Side-chain replacements in a minibinder against a YgjP-like protein

The starting design was a 79-residue minibinder, modelled against the YgjP-like metallopeptidase domain-containing protein of Clostridium sp. DSM 8431.

Target sequence: MFLGEVYKKVVIEQEFLKREFVCIDKDRLLINVKNKENELKVLEKFFREQCKTYIKEIVKEYISITGLVPKEIKIKEQKTKWGCCTYDNRIFINWKLIMARKSAIKYVIVHEMCHILEKNHSKNFWNKVNEFFPNYKIEDIYLKENGYLMKLKN

Starting binder sequence: SEFEEQLRRIARRLAPVMGREPSLEEVFDIAQDYFPLIDDEGAVFVFTMDDLVRKLEEYIRLARTKSPEEVVEILRRRQ

Co-folded model of the target and the binder:
Amino acid sequence: MFLGEVYKKVVIEQEFLKREFVCIDKDRLLINVKNKENELKVLEKFFREQCKTYIKEIVKEYISITGLVPKEIKIKEQKTKWGCCTYDNRIFINWKLIMARKSAIKYVIVHEMCHILEKNHSKNFWNKVNEFFPNYKIEDIYLKENGYLMKLKN
Amino acid sequence: SEFEEQLRRIARRLAPVMGREPSLEEVFDIAQDYFPLIDDEGAVFVFTMDDLVRKLEEYIRLARTKSPEEVVEILRRRQ
């Protein structure tokens, strides 16, 4: 999955390939590799770069909407969380979040940005989340129910 | 093969800018020459087939009238 859409993985092994790359063509994810061993490494790098790009865009959007400005925004590998906010307002997003639908990605970013105002999950925190992202519970449920699918497996 | 099918799809889309449909070898060479121009570190990642084609079209047009150094400067500025 990428941005909530299911793609057919097509691994294209080409020994003479000078530059490995990933291309999305309709419902297919075309993974061009020099050898099959590189498949997951190339795909992870693609998702990390796409996550960096997309997260920056979303943070800019919500800075404009909320007035909340994080000190830093970065991607990170995390086992149990989609994101976190440090006590000094640095936000880290699990790169696997790029596999979720766009509305869920935006929800997670709004959630972590609201920690700038409230460091715990108080009633005030959730009131702020609801102010900036109405119907956030739909995305929270989506992530709980679908999060186990957001991996590079086979 | 899936490799050849990928190249055929690109070839058909590049035909207007080239004035003829390129061979699969030409498409492969064009793409592999293009990728280093936009990424010095040796890894290139593309979002969609449409984006790849548009970028290759731009590269082909620039390469007709500009020096290799000018092409690199223009393409990297637009990154």

All structures and outcomes here were predicted by computation, and none was checked by experiment.

The binder's first helix lay across target strands, with E2, F3 and Q6 gathered around target I12 and R9 paired with target D25. Its second helix met the target loop from L17 to R19, while binder F47 and M49 made backbone hydrogen bonds to target I24. Each design was made from the best one so far, called the template, and replacements always refer to the binder.

1. With F3L, Q6H and M49Y, the binder was predicted to bind far less avidly. Binder F3 and Q6 had covered target I12, and M49 had rested against target C23 and D25. The variant could not be placed reliably, so no single replacement could be blamed.

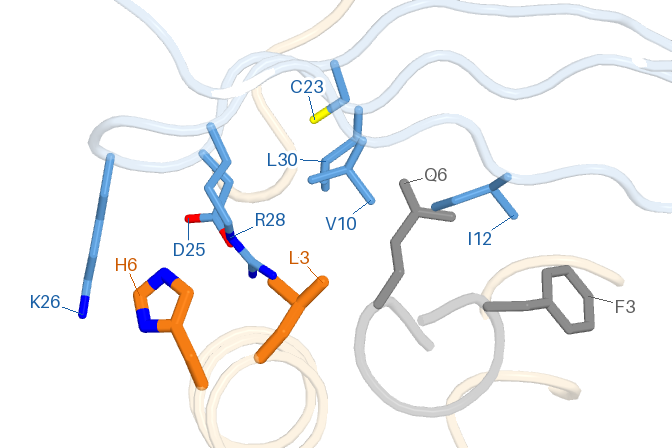
Q6H and F3L, laid onto the earlier pose near target I12 and L30, with old side chains gray, new ones orange and target residues blue. These views use one predicted model apiece and draw its polar contacts as dashes; only those that persist from model to model count as bonds in the text.

2. P36V yielded a tighter binder in the prediction. Proline in the second helix had touched target R19, whereas valine also reached K18. Binder D39 traded its backbone hydrogen bond to target R19 for packing and a salt bridge. Valine probably suited the hydrocarbon stems of these basic residues. This design became the template.

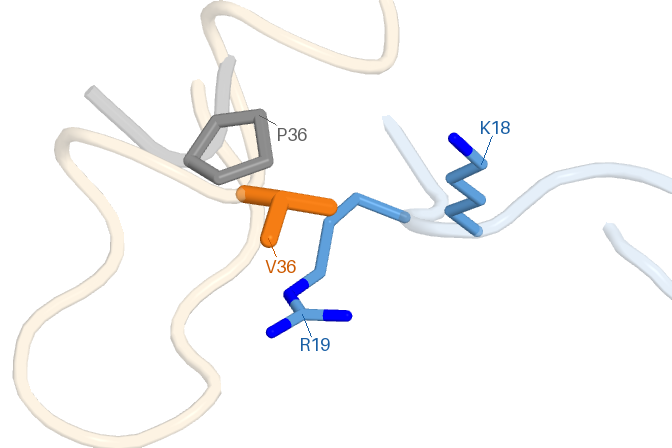
P36V beside target K18 and R19.

3. The predicted affinity of the E2A and L52W variant came out far behind the template's. Binder E2 had contacted target V10 and I12 and formed a salt bridge with R28, while L52 in the third helix had only grazed target C23. No dependable pose emerged. Either lost charge pairing or tryptophan's bulk could have been responsible.

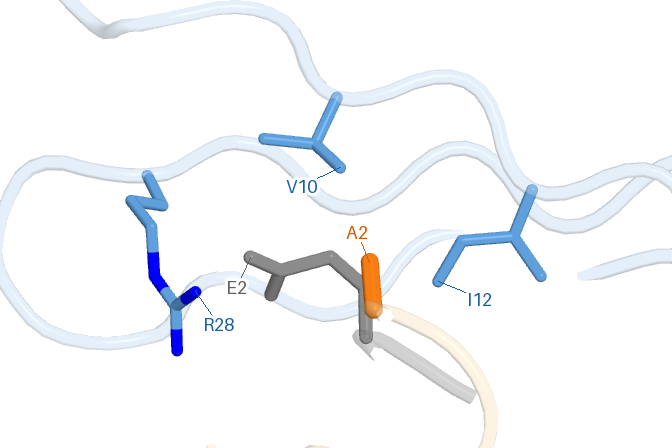
E2A near target V10, I12 and R28.

4. Q6G with M49L sent computed affinity down. Glycine gave up glutamine's contacts with target I12, L30 and N32. Leucine kept the backbone bond to target I24 but lost methionine's packing against C23 and D25. Either loss could have mattered, as could glycine's tendency to loosen helices.

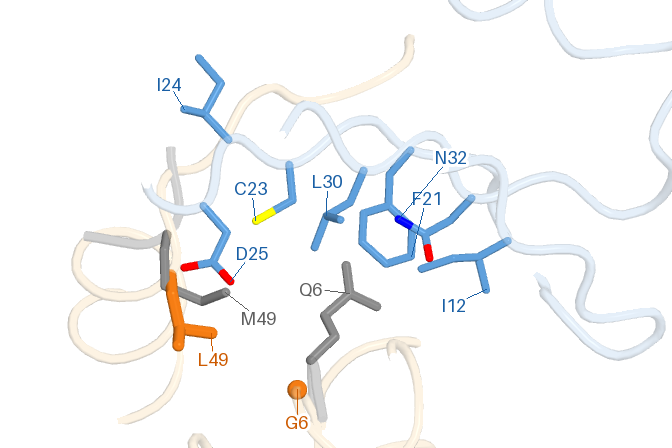
M49L and Q6G among target I12, C23, I24, D25, L30 and N32.

5. When L52V was introduced alone, the predicted verdict was severe impairment. Leucine had scarcely reached target C23, and the variant had no trustworthy placement, so contacts did not explain the result. The shorter, branched valine may have disturbed the binder's own third helix or core.

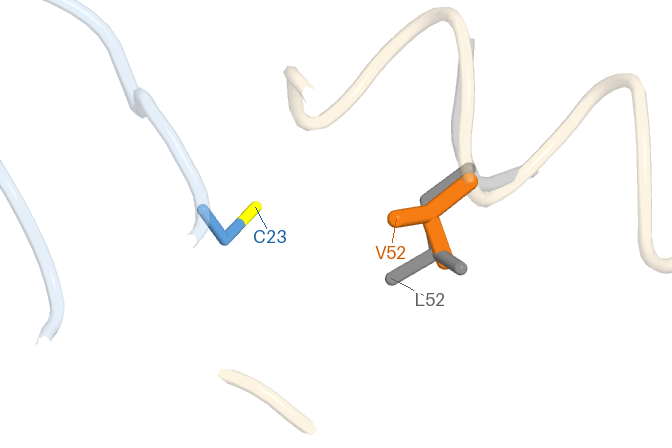
L52V near target C23.

6. Modelled binding after E5K, Q6M and F35M was on par with the template's. Binder K5 made no steady contact where E5 had brushed target R28. Binder M6 lost target I12 and N32 but lay against F21 and L30, while binder M35 retained target R19 and F21. Methionine's flexible, nonpolar chain seemed an adequate substitute, but the template stayed unchanged.

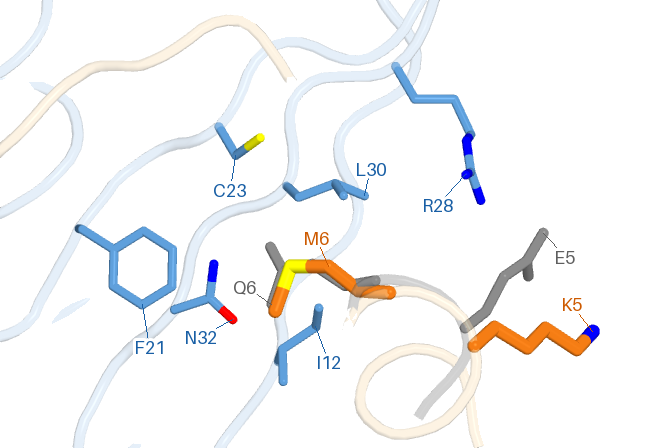
Q6M and E5K near target F21, R28, L30 and N32.

7. With R9Q, D33G and F45R, the binder was expected to bind much less avidly. Binder R9 and D33 had formed salt bridges with target D25 and K18, respectively, and the loop residue F45 had bonded through its backbone to target V22. No credible pose was found. Removing the paired charges was one plausible cause.

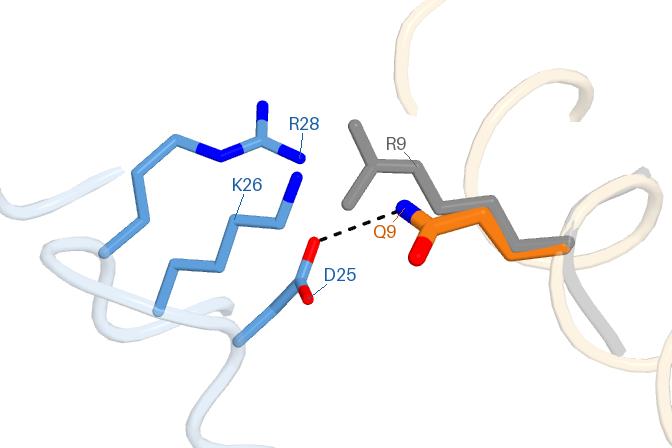
R9Q beside target D25, K26 and R28.

8. V46F yielded a binder predicted to be equivalent to the template. In the binder's strand, valine had leaned on target F46 and Q50, whereas phenylalanine made a backbone bond to target V22. Binder V44 likewise exchanged packing for backbone bonds. Gains and losses may have cancelled, and the design was set aside.

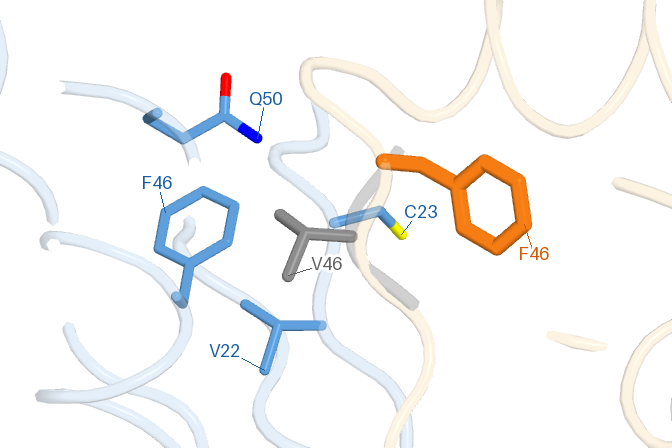
V46F near target V22, F46 and Q50.

9. The computed affinity of the F3I and F28W variant fell far behind. Binder F3 had covered target I12 and Q14, and F28 in the second helix had met target L17. Both replacements kept a hydrophobic side chain but changed its shape. Without a reliable pose, the cause remained uncertain.

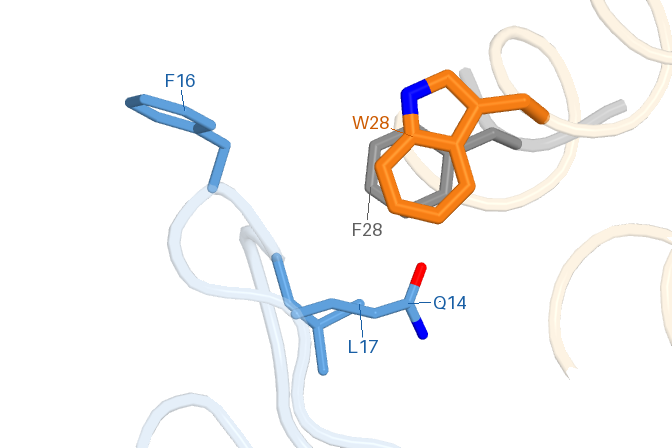
F28W near target Q14, F16 and L17.

10. F28N, V46F and F47Y together moved predicted affinity up. Binder N28 largely withdrew from target L17, and binder F46 again swapped packing for a backbone bond to target V22. Binder Y47 lost its position's bond to V22 but kept that to I24 and nestled against target F2, L3 and I24. This added packing may have helped, although no design isolated it. All three replacements entered the template.

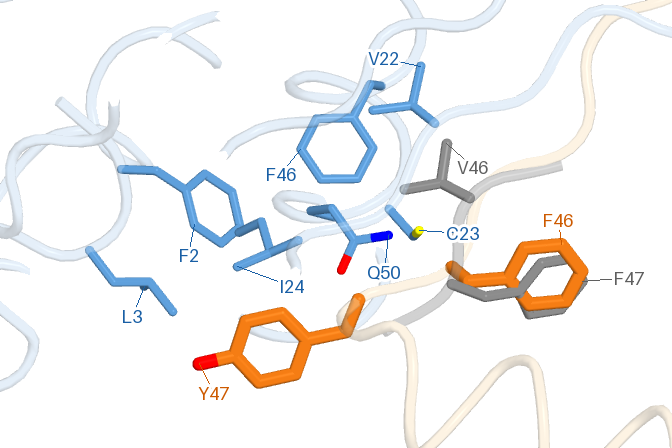
F47Y and V46F among target F2, L3, V22, I24 and F46.

11. For Q6M with F45P, the modelled verdict on binding was essentially no change. Binder M6 kept target L30 but lost F21 and N32. Binder F45 had lain against target V22, K45, F46 and E49, whereas proline met R19 and F21 and bonded to the V22 backbone. The exchanges appeared to balance, and neither replacement was adopted from this design.

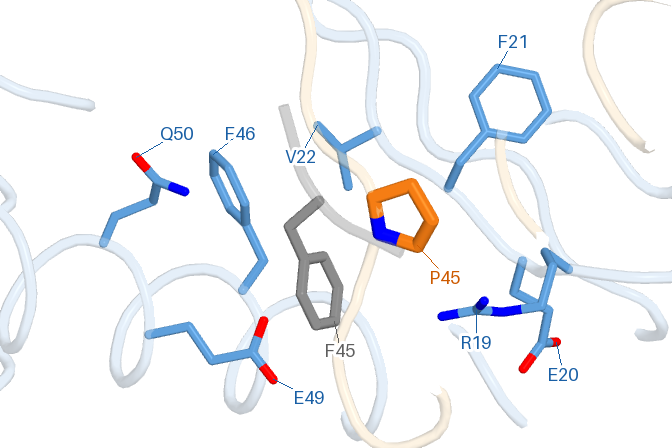
F45P near target R19, F21, V22, F46 and E49.

12. Predicted binding after F3Y, Q6P and F45A was far worse than the template's. Binder Y3 retained only target I12, binder P6 only target L30, and binder A45 offered just a backbone bond to target V22. Binder E2 also lost its salt bridge to target R28, which binder E5 took up. Proline may have distorted the first helix.

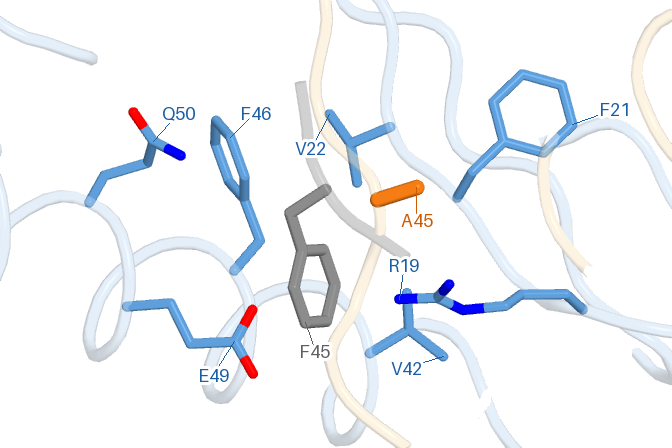
F45A near target F21, V22, F46 and E49.

13. With D40E, the binder was expected to bind much as before. This loop position hydrogen-bonded to target R19 through its backbone in both versions, which probably made the longer acidic side chain immaterial. The template kept D40.

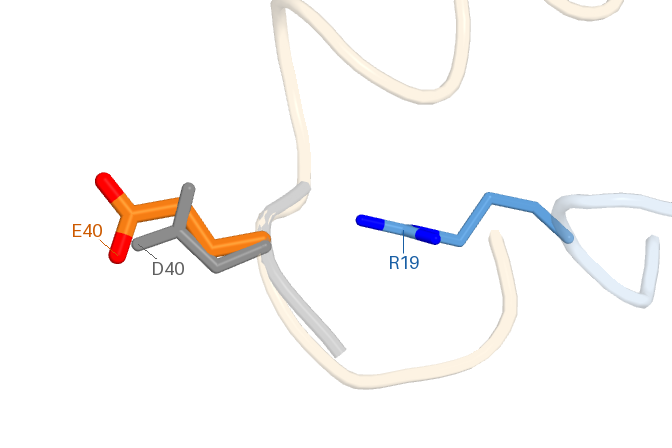
D40E beside target R19.

14. V36Y yielded a much looser binder in the model. Valine had fitted against target K18 and R19, but tyrosine only skimmed R19. Binder Q32 lost its packing with target K18, D33 its salt bridge there, and D40 its bond to target R19. The ring was probably too large for this spot.

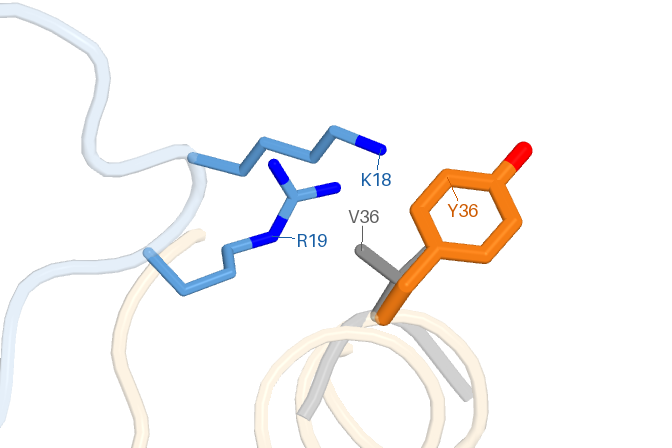
V36Y beside target K18 and R19.

15. The predicted affinity of the A43E and F46H variant came out far behind. Binder A43 had touched target E20, whereas glutamate sat near target E49, suggesting repulsion. Binder H46 exchanged a backbone bond to target V22 for contact with F46 and a hydrogen bond to Q50. Binder D39 and D40 also lost their backbone bonds to target R19.

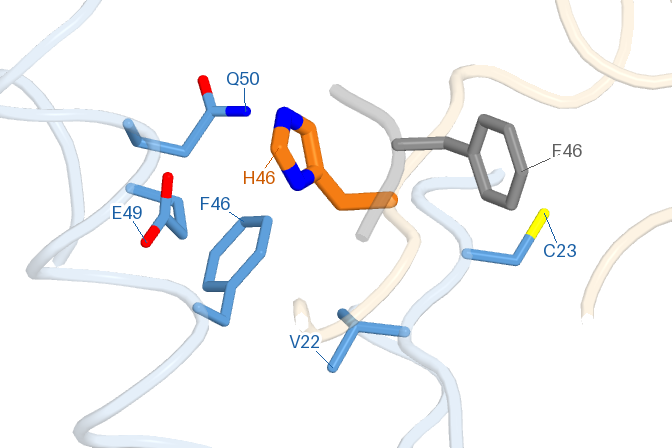
F46H near target V22, F46, E49 and Q50.

16. F45L, Y47F and L52V sent computed affinity sharply down. Binder L45 shifted its packing to target F21, binder F47 lost tyrosine's packing with target F2, L3 and I24, and binder V52 made no lasting contact. Since L52V alone had been damaging earlier, it was a likely contributor.

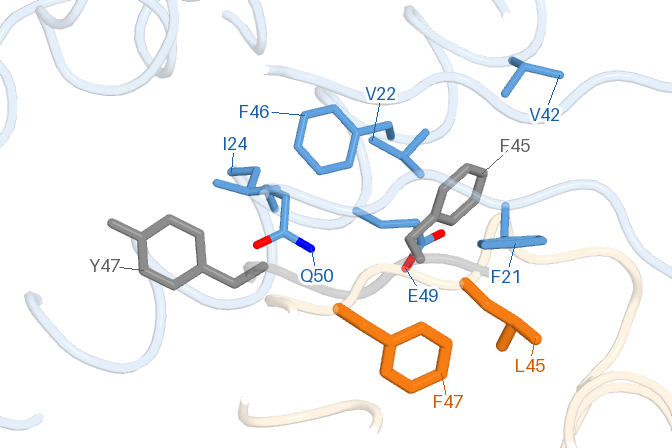
F45L and Y47F among target F21, V22, I24 and F46.

17. When E41P and F45P were introduced, the predicted verdict was improved binding. Binder position 41 remained at the fringe of target R19, while P45 again moved onto target R19 and F21 and bonded to the V22 backbone. Binder F35 and G42 gained backbone bonds to target R19 and K45, respectively. The prolines may have stiffened the loop favorably, though neither was tested alone. Both were kept.

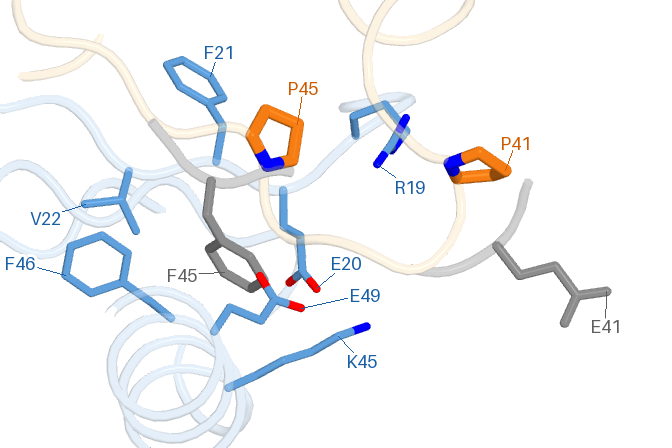
F45P and E41P near target R19, F21, V22 and K45.

The best design overall carried F28N, P36V, E41P, F45P, V46F and F47Y. It had a confidently modelled interface and was predicted to bind far better than the start.

Final binder sequence: SEFEEQLRRIARRLAPVMGREPSLEEVNDIAQDYFVLIDDPGAVPFYTMDDLVRKLEEYIRLARTKSPEEVVEILRRRQ

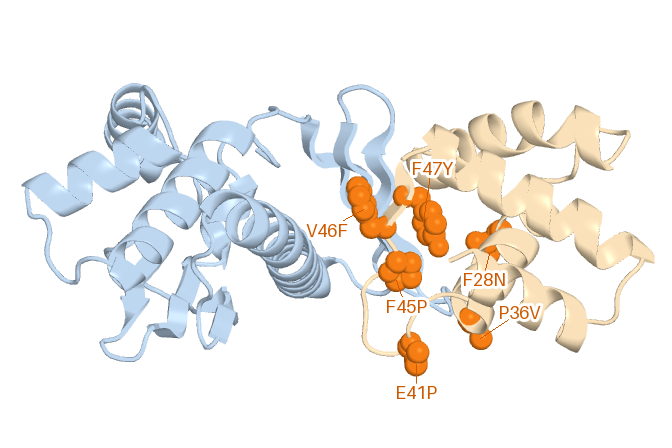
The final complex, with the target pale blue, the binder pale orange and side chains that differ from the start as orange spheres.

The predictions favored a binder that held three neighboring parts of this target. Against the strands bearing target I12, D25, R28 and L30, they favored an intact first helix with acidic E2, aromatic F3, basic R9 and glutamine or methionine at position 6.

Around target K18 and R19, they favored compact valine at binder position 36, supported by polar Q32, acidic D33 and a nonpolar residue at 35. The following binder loop offered backbone hydrogen bonds and did best with prolines at both 41 and 45.

Along target V22 to I24, they favored backbone pairing, with aromatic residues at binder positions 46 and 47 and methionine at 49. In the final model, binder F46 lay against target V22, I24, F46 and Q50, while Y47 kept only backbone bonds, leaving tyrosine's own contribution uncertain.

The predictions most clearly disfavored bulky tyrosine at binder position 36 and valine in place of L52, despite that leucine's minimal target contact. Evidence from combined replacements also argued, less firmly, against glycine or proline at position 6, removing the binder's salt bridges, and placing an acidic side chain near target E49.